Engineer: A tryptophan sits among phenylalanines and valines on the strands of our target, a DUF4440 domain-containing protein from a Verrucomicrobiota bacterium. The binder is an antibody Fv.

Target sequence: MTGDIVFTEFKIDDLQVRLCGDTGIVVGQGTIRAHEGKQNLLGGKFVWTDTFIKQDGAWKVVASQVTPVLNK

Starting design: VH: QVHLQQSGAELLRPGTSVKMSCKASGYDIKKYFTGWTKQRPGHGLEWIGDIFPAIDMPNYNEKFKGKATLTADKSSSTAYMQFSSLTSEDSAIYYCARTMFFFRSLYFMDYWGQGTSVTVSS VL: DIILTQDELSNPVTSGESVSISCRSSKSQLDTQGHYYINWFLQRPGQSPQLLIYLNKYLFSGVSDRFSGSGSGTDFTLEISRVKAEDVGVYYCQQTLEPPYTFGGGTKLEIK

Predicted starting complex, target first:
Amino acid sequence: MTGDIVFTEFKIDDLQVRLCGDTGIVVGQGTIRAHEGKQNLLGGKFVWTDTFIKQDGAWKVVASQVTPVLNK
Amino acid sequence: QVHLQQSGAELLRPGTSVKMSCKASGYDIKKYFTGWTKQRPGHGLEWIGDIFPAIDMPNYNEKFKGKATLTADKSSSTAYMQFSSLTSEDSAIYYCARTMFFFRSLYFMDYWGQGTSVTVSS
Amino acid sequence: DIILTQDELSNPVTSGESVSISCRSSKSQLDTQGHYYINWFLQRPGQSPQLLIYLNKYLFSGVSDRFSGSGSGTDFTLEISRVKAEDVGVYYCQQTLEPPYTFGGGTKLEIK
């Protein structure tokens, strides 16, 4: 049985950006909180990297990785 | 509170240019894209493009390349859109919106400005 | 460009009933690794659009759980349960599978 998952917080805590020619790299840190129905799901911090390239005058994401921050 | 305040209505002649503004408050404009849309009565919504101010990275719908220019001033937390060579087809309401784009696949325009009405006399 | 088609609702909706709003895509999303890149917006009369649902099924913060999204492939649906007067307006779907990130033509919801 599945209910709708609702994100109650979706927030960028830190962001670093690096340009190398037609390649852009974004490294970020964020916080997600979510619930399903009335029950809170495990929230937490995550880090991600998105790699963009500029093609045909537009930036497109060509690689992406998300890693939860686990430290309990 | 996240808020986007757009510049006031414009009445313009064909062949001129307009530059409209979108001032962000309640968030760091450098952490988000700012997306832009066009809405004409009876034509729905059109995505014009977006800009990532942290690196001055604009992206355009091919339809609006050469027509629209997207910029941002991080120190004033303001995004701008300039339209050139105005025609009556450019008469519309233009919206800016805070836009999340990350995880390769998450692209959504969560908070919108109130819109800037542009009227090009013919 | 990906074209999104939204059908008109044939009649005003009775308050308290449920309604389904459709969005059909000219390009299938089955090849998107199980993710469906459809957002839903409500534009109330005289207001700017507001985000309701992103990635087809996730409710945006502060949006009533009377709204839900479903669908796959080319066919997507926004469900509104227990329709209220505050739900009146035009509903737009938007695809974010690939730029340009196009919108559907809108579906007007009226309450009798």

Analyst: Every structure and binding change here is a computer prediction, and none is an observation. H: and L: mark the antibody's heavy and light chains, each numbered sequentially, while residues without a prefix are the target's. The starting design, our first running best, has no reliable pose, so its contacts are unknown.

Engineer: Does combining H:K31N in CDR-H1 with H:F102K and H:F103L in CDR-H3 bring stronger binding?

Analyst: No, predicted binding weakens. The pose remains uncertain, and no single mutation can be blamed.

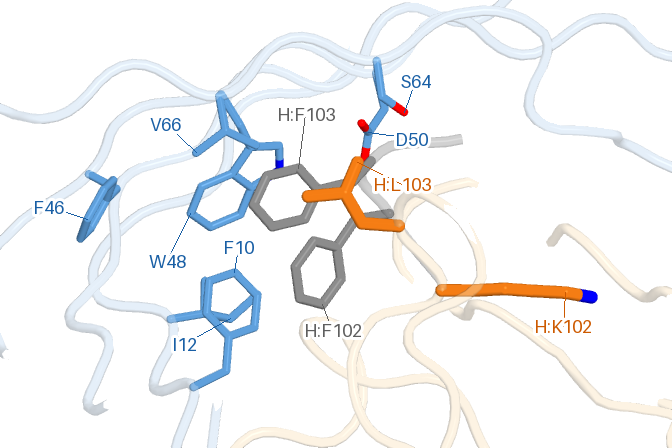
H:F103L and H:F102K near F10, I12, F46 and W48, with old side chains gray, new ones orange and target residues blue. Only one of the repeated predictions is pictured each time, with dashes for its possible hydrogen bonds; some don't hold up in repeat predictions, and the text doesn't count them.

Engineer: Is the H:R104F mutant, also in CDR-H3, worse at binding than the running best?

Analyst: No, they're predicted to be comparable. Neither has a dependable pose to interpret, and the arginine stays.

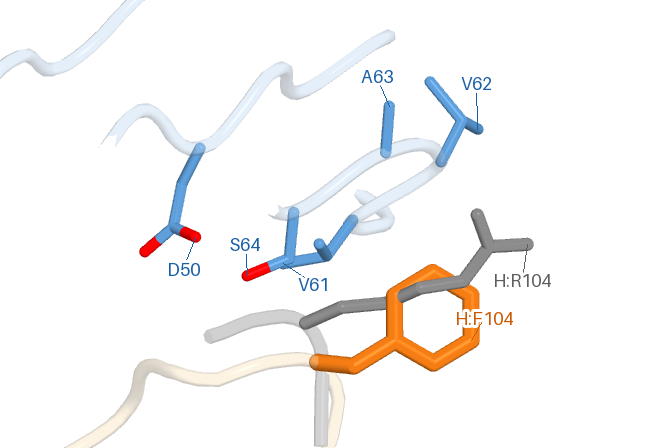
H:R104F near D50, V61, V62 and S64.

Engineer: Assume H:F102M goes in alone. Is binding predicted to drop?

Analyst: No, it's predicted to rise. A credible pose emerges, with the methionine nestled against I12, F46 and W48. Its flexible, nonpolar chain probably fits this hydrophobic cluster more easily than a rigid ring. This becomes the running best.

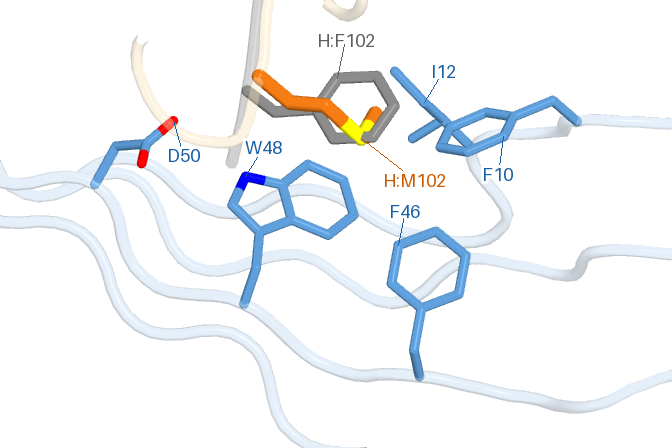
H:F102M among F10, I12, F46 and W48.

Engineer: In that pose, H:K31 grazes I12, D13 and L15. Is the H:K31W version a better binder?

Analyst: No, it's predicted to be a poorer one, and the pose becomes uncertain. The large indole may be too bulky beside this strand.

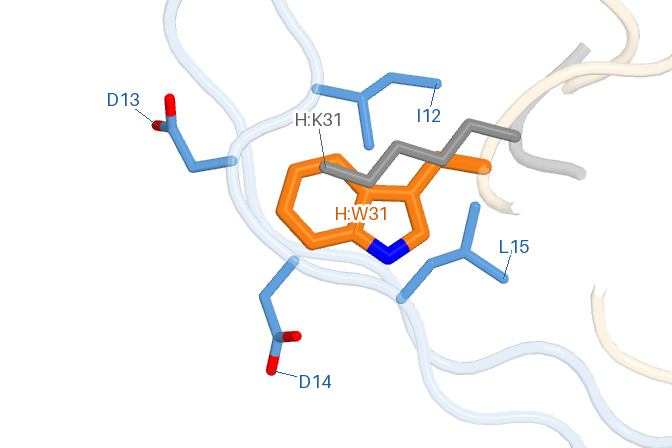
H:K31W beside I12, D13, D14 and L15.

Engineer: L:Q33 in CDR-L1 has no lasting hold on the target. How do you rate L:Q33Y?

Analyst: Most likely harmful, by the prediction. The pose is no longer reliable, and the contacts don't explain why.

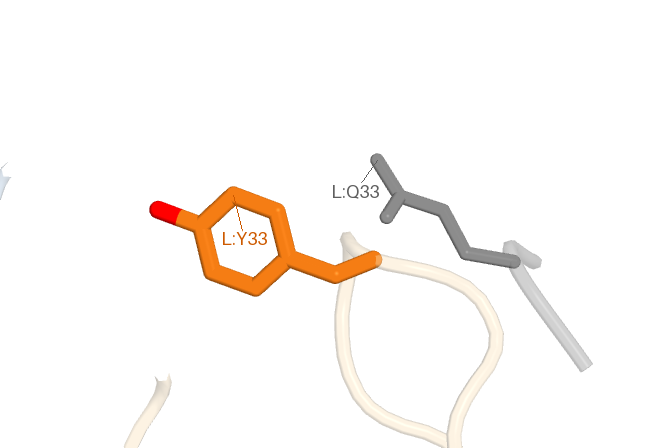
L:Q33Y laid onto the earlier design's pose, with no target residue close enough to draw.

Engineer: H:A54 in CDR-H2 just brushes V17. Does H:A54D strengthen binding?

Analyst: No, modelled binding weakens and the pose is again in doubt. Placing a charge against a valine probably strips away its water with no polar partner to compensate.

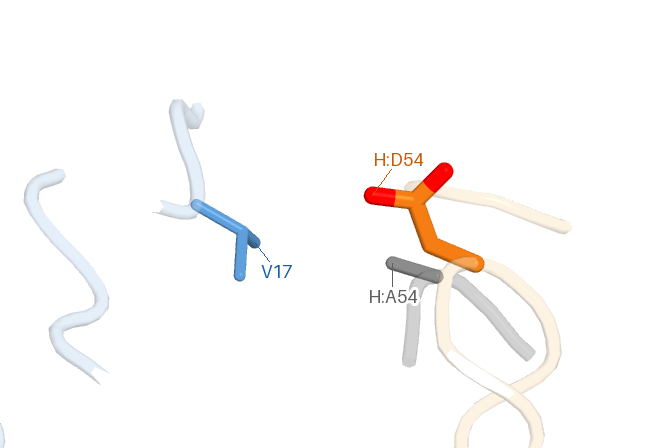
H:A54D near V17, laid onto the earlier design's pose.

Engineer: Take H:K31L, H:I55L and L:L59M together. The lysine skims I12, D13 and L15, H:I55 in CDR-H2 rests on V17, and L:L59 in CDR-L2 meets V6. Is this mutant worse?

Analyst: No, it's predicted to be better. H:L31 settles against I12, D14 and L15, H:L55 adds F52 to V17, and L:M59 keeps V6. H:Y32 gains a hydrogen bond to the I12 backbone, and H:F108 meets F10, while H:F103 leaves F10 and H:F52 leaves V17. Closer nonpolar packing may account for the gain, but the credit belongs to the set. All three carry forward.

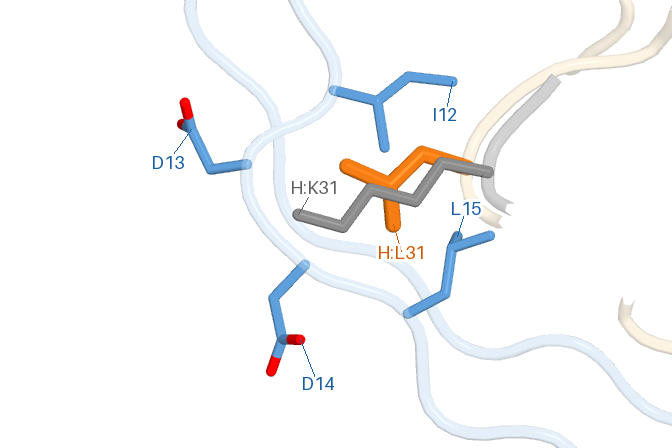
H:K31L beside I12, D13, D14 and L15.

Engineer: H:M100 in CDR-H3 lies against F10 and I12. In CDR-L2, L:K57 has no consistent partner, and L:Y58 covers I5 and F7. With H:M100F, L:K57V and L:Y58M, is binding predicted to drop?

Analyst: Yes, it's predicted to drop. H:F100 keeps both partners and L:V57 finds none, while L:M58 holds F7 but loses I5. The tyrosine's broad ring may span that pair better, although its effect isn't isolated.

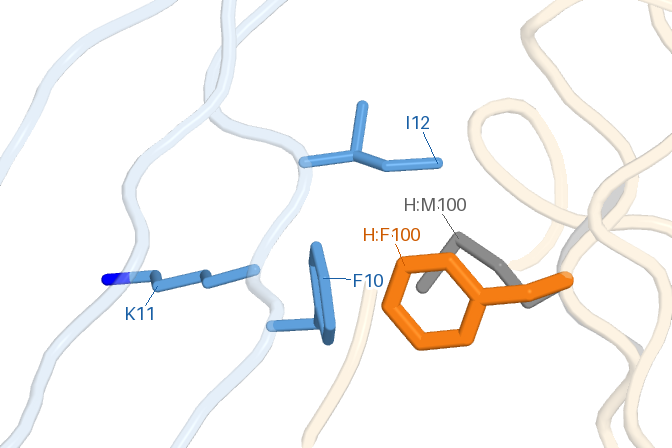
H:M100F near F10, K11 and I12.

Engineer: H:Y32 lies on I12 and hydrogen-bonds to its backbone, H:M102 contacts I12, F46 and W48, and L:S61 in CDR-L2 sits against T8. Do H:Y32R, H:M102V and L:S61Y together make a better binder?

Analyst: No, a far poorer one is predicted. H:R32 still touches I12 but lacks the hydrogen bond, H:V102 reaches only W48, and L:Y61 merely skims T8. H:L31 also slips off I12 and D14, and H:F103 trades F46 for I32. Valine is probably too short to bridge the cluster, though any of the three could contribute.

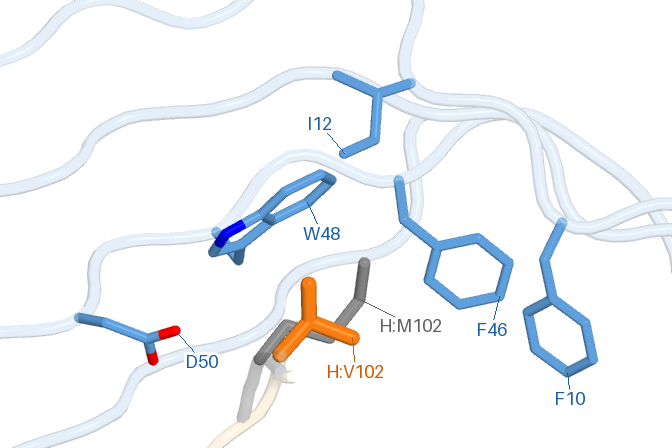
H:M102V among F10, I12, F46 and W48.

Engineer: H:P58 in CDR-H2 makes no persistent target contact. Rate H:P58I.

Analyst: Most likely beneficial, as modelled, and it joins the running best. The isoleucine only brushes W59, while H:L55 gains V26 and L:Y54 loosens from F10. So light a touch explains little. Removing proline's backbone constraint may let the loop settle differently.

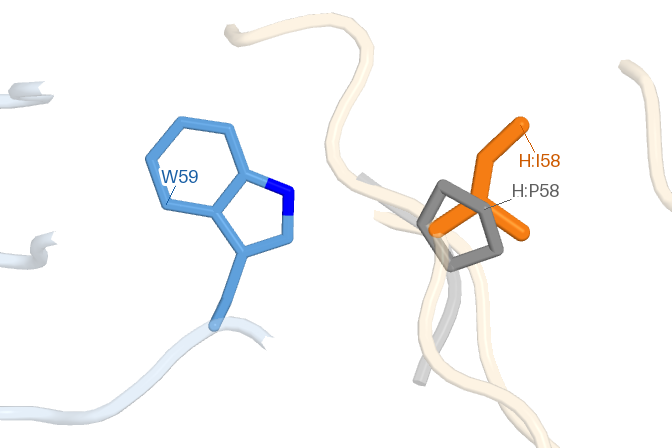
H:P58I near W59.

Engineer: H:F103 presses against F46, W48 and V66, and its backbone hydrogen-bonds to D50. Does H:F103A bring stronger binding?

Analyst: No, predicted binding weakens. Alanine keeps the backbone bond but loses the nonpolar contacts, and H:L55 picking up F52 doesn't make up for it. The ring probably matters because it covers a broad hydrophobic surface.

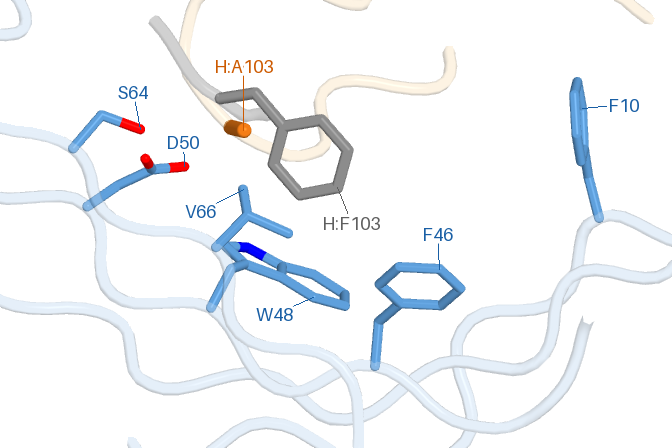
H:F103A near F46, W48, D50 and V66.

Engineer: Now pair H:F103A with both H:L31Y and H:R104A. H:L31 touches I12, D14 and L15. H:R104 leans on V61 and hydrogen-bonds to the V61 and V62 backbone, while its own backbone bonds to S64. Is this mutant worse?

Analyst: Yes, far worse in the prediction. H:A103 keeps only its D50 bond, H:Y31 misses D14, and H:A104 just grazes V61 and S64, its hydrogen bonds gone. H:Y32 and H:N59 lose their bonds to the I12 and W59 backbone, and H:M102 leaves I12. The interface seems to loosen broadly, so the arginine's share is unclear.

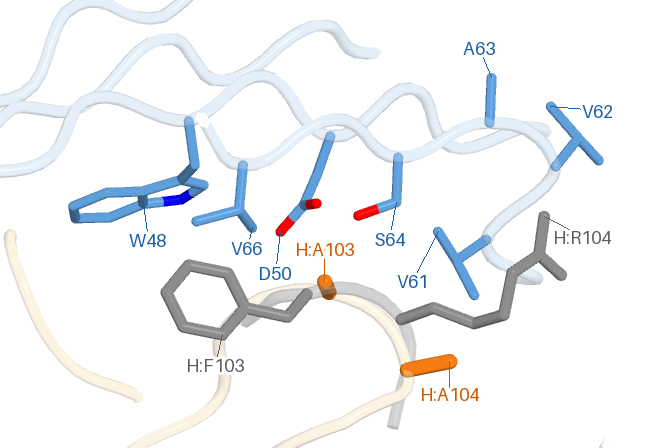
H:F103A and H:R104A near W48, D50, V61, V62 and S64.

Engineer: L:Q33 still has no regular partner. Assume L:Q33Y goes into the current running best. Is binding predicted to drop?

Analyst: No, it's predicted to stay about level, so the glutamine remains. The tyrosine doesn't engage the target either. Its earlier cost apparently depends on the surrounding design.

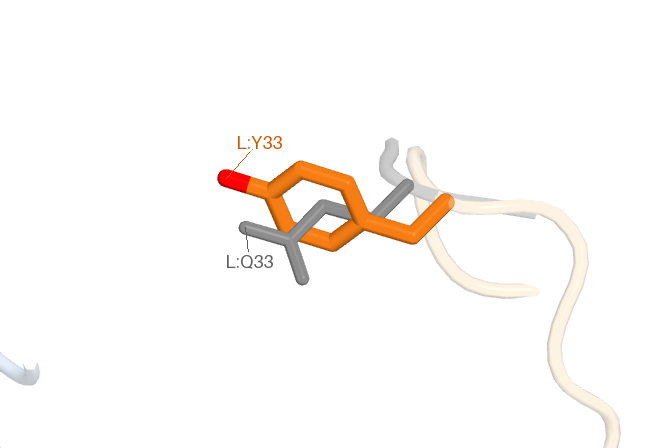
L:Q33Y, with no target residue close enough to draw.

Engineer: What about H:L31Y alone, replacing the leucine on I12, D14 and L15? Is that a better binder?

Analyst: No, it's expected to be poorer. Tyrosine touches the same residues and D13 as well, so extra contact doesn't guarantee a gain. Together with the tryptophan result, this suggests that a large ring fits badly here.

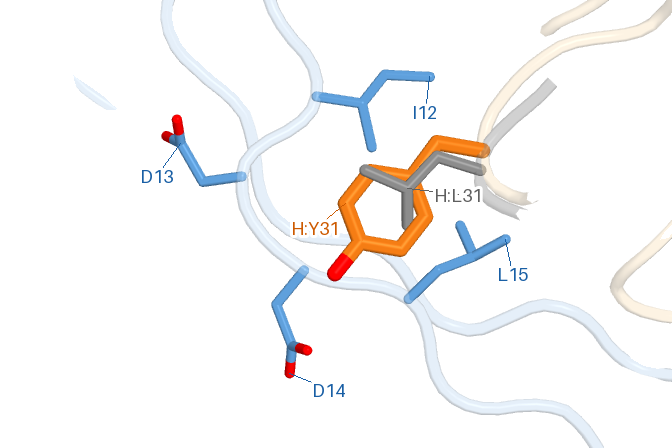
H:L31Y beside I12, D13, D14 and L15.

Engineer: Back to the ring on F46, W48 and V66. How do you rate H:F103N?

Analyst: Probably harmful, the prediction says. Asparagine retains V66 and the backbone bond to D50 but loses F46 and W48. H:M102 also leaves I12, while H:L55 gains F52. Like alanine, a small polar amide seems unable to cover the aromatic pair.

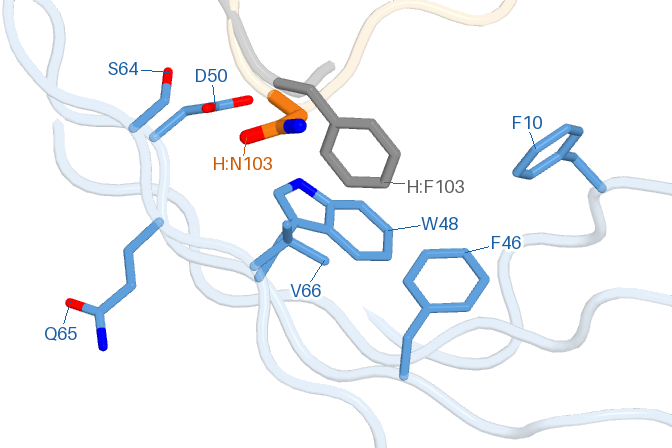
H:F103N near F46, W48, D50 and V66.

Engineer: H:M100 lies on F10 and I12, and H:L31 and H:F103 keep the partners we've discussed. Does combining H:L31Y, H:M100L and H:F103A strengthen binding?

Analyst: No, computed binding is far weaker. H:L100 keeps both partners, but H:Y31 misses D14 and H:A103 has only its backbone bond. H:M102 loses I12 and H:L106 loses F10, although H:L55 gains F52 and L:S61 gains T8. H:L31Y and H:F103A are each unfavorable alone and their costs may add up, so H:M100L can't be judged.

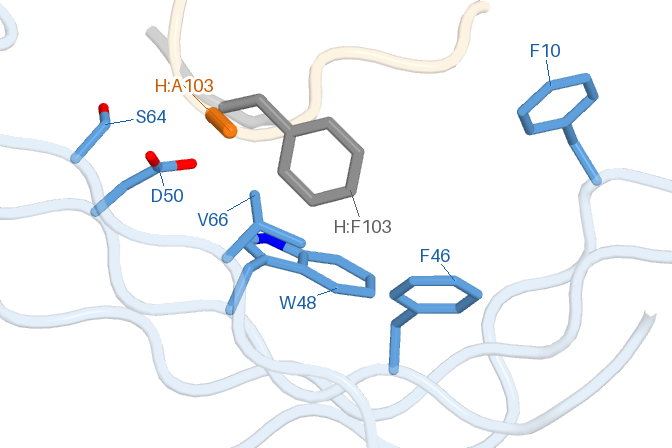
H:F103A near F10, F46, W48 and V66.

Engineer: H:L55 contacts V17, L19, G24 and V26, L:Q33 remains unengaged, and the framework residue L:Y54 lightly touches F7 and F10. Is a mutant with H:L55V, L:Q33Y and L:Y54F worse?

Analyst: No, it's predicted to be better, and all three are kept. H:V55 holds just V17 and L19, L:Y33 stays unengaged, and L:F54 sits firmly against F7 and F10. L:M59 gains contact with I5 and a backbone-to-backbone hydrogen bond with F7. H:F52 shifts from V26 to V17, H:A54 leaves V17, and H:R104 stops leaning on V61. Dropping the hydroxyl may let L:F54 approach the target's rings more closely, but no mutant tests that alone.

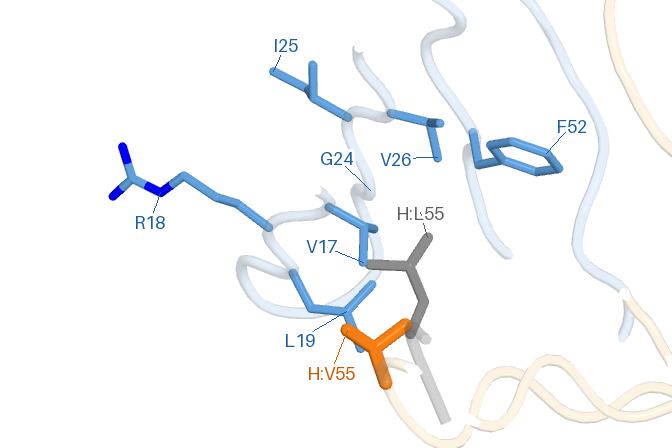
H:L55V near V17, L19, G24 and V26.

Engineer: Which design comes out best overall?

Analyst: That last mutant. It has a confident modelled interface and is predicted to bind far better than the start. Its net changes are H:K31L, H:I55V, H:P58I, H:F102M, L:Q33Y, L:Y54F and L:L59M.

Final design: VH: QVHLQQSGAELLRPGTSVKMSCKASGYDIKLYFTGWTKQRPGHGLEWIGDIFPAVDMINYNEKFKGKATLTADKSSSTAYMQFSSLTSEDSAIYYCARTMFMFRSLYFMDYWGQGTSVTVSS VL: DIILTQDELSNPVTSGESVSISCRSSKSQLDTYGHYYINWFLQRPGQSPQLLIFLNKYMFSGVSDRFSGSGSGTDFTLEISRVKAEDVGVYYCQQTLEPPYTFGGGTKLEIK

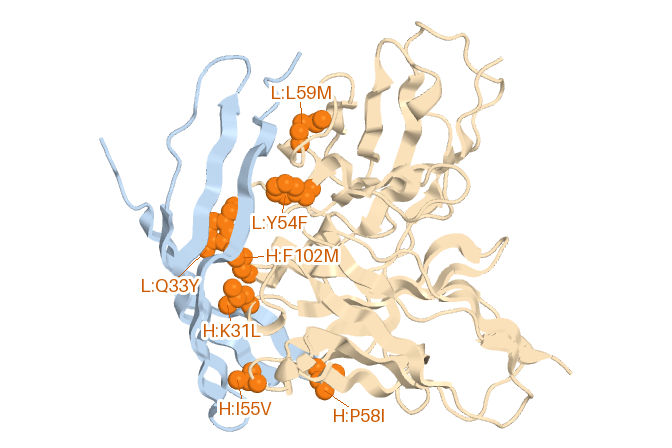
The whole final complex, with the target pale blue, the binder pale orange and side chains that differ from the start as orange spheres.

Engineer: So what does this target want from a binder?

Analyst: The predictions favor nonpolar side chains fitted to its hydrophobic strands. The clearest cases are flexible methionine at H:102, against F10, I12, F46 and W48, and phenylalanine at H:103, over F46, W48 and V66. Leucine at H:31 suits I12 and L15, and isoleucine is preferred to proline at H:58.

With less direct evidence, they favor an aliphatic residue at H:55 for V17 and L19, methionine at H:100 for F10 and I12, and rings at L:54 and L:58 around F7. Hydrogen bonds to the target's backbone complete the modelled interface, from H:Y32 to I12, H:N59 to W59, and the backbones of L:M59 and L:S61 to the strand carrying I5 and F7.

They argue against large rings at H:31, a negative charge at H:54, and small or polar replacements at H:103, which keep the D50 bond but give up the aromatic packing.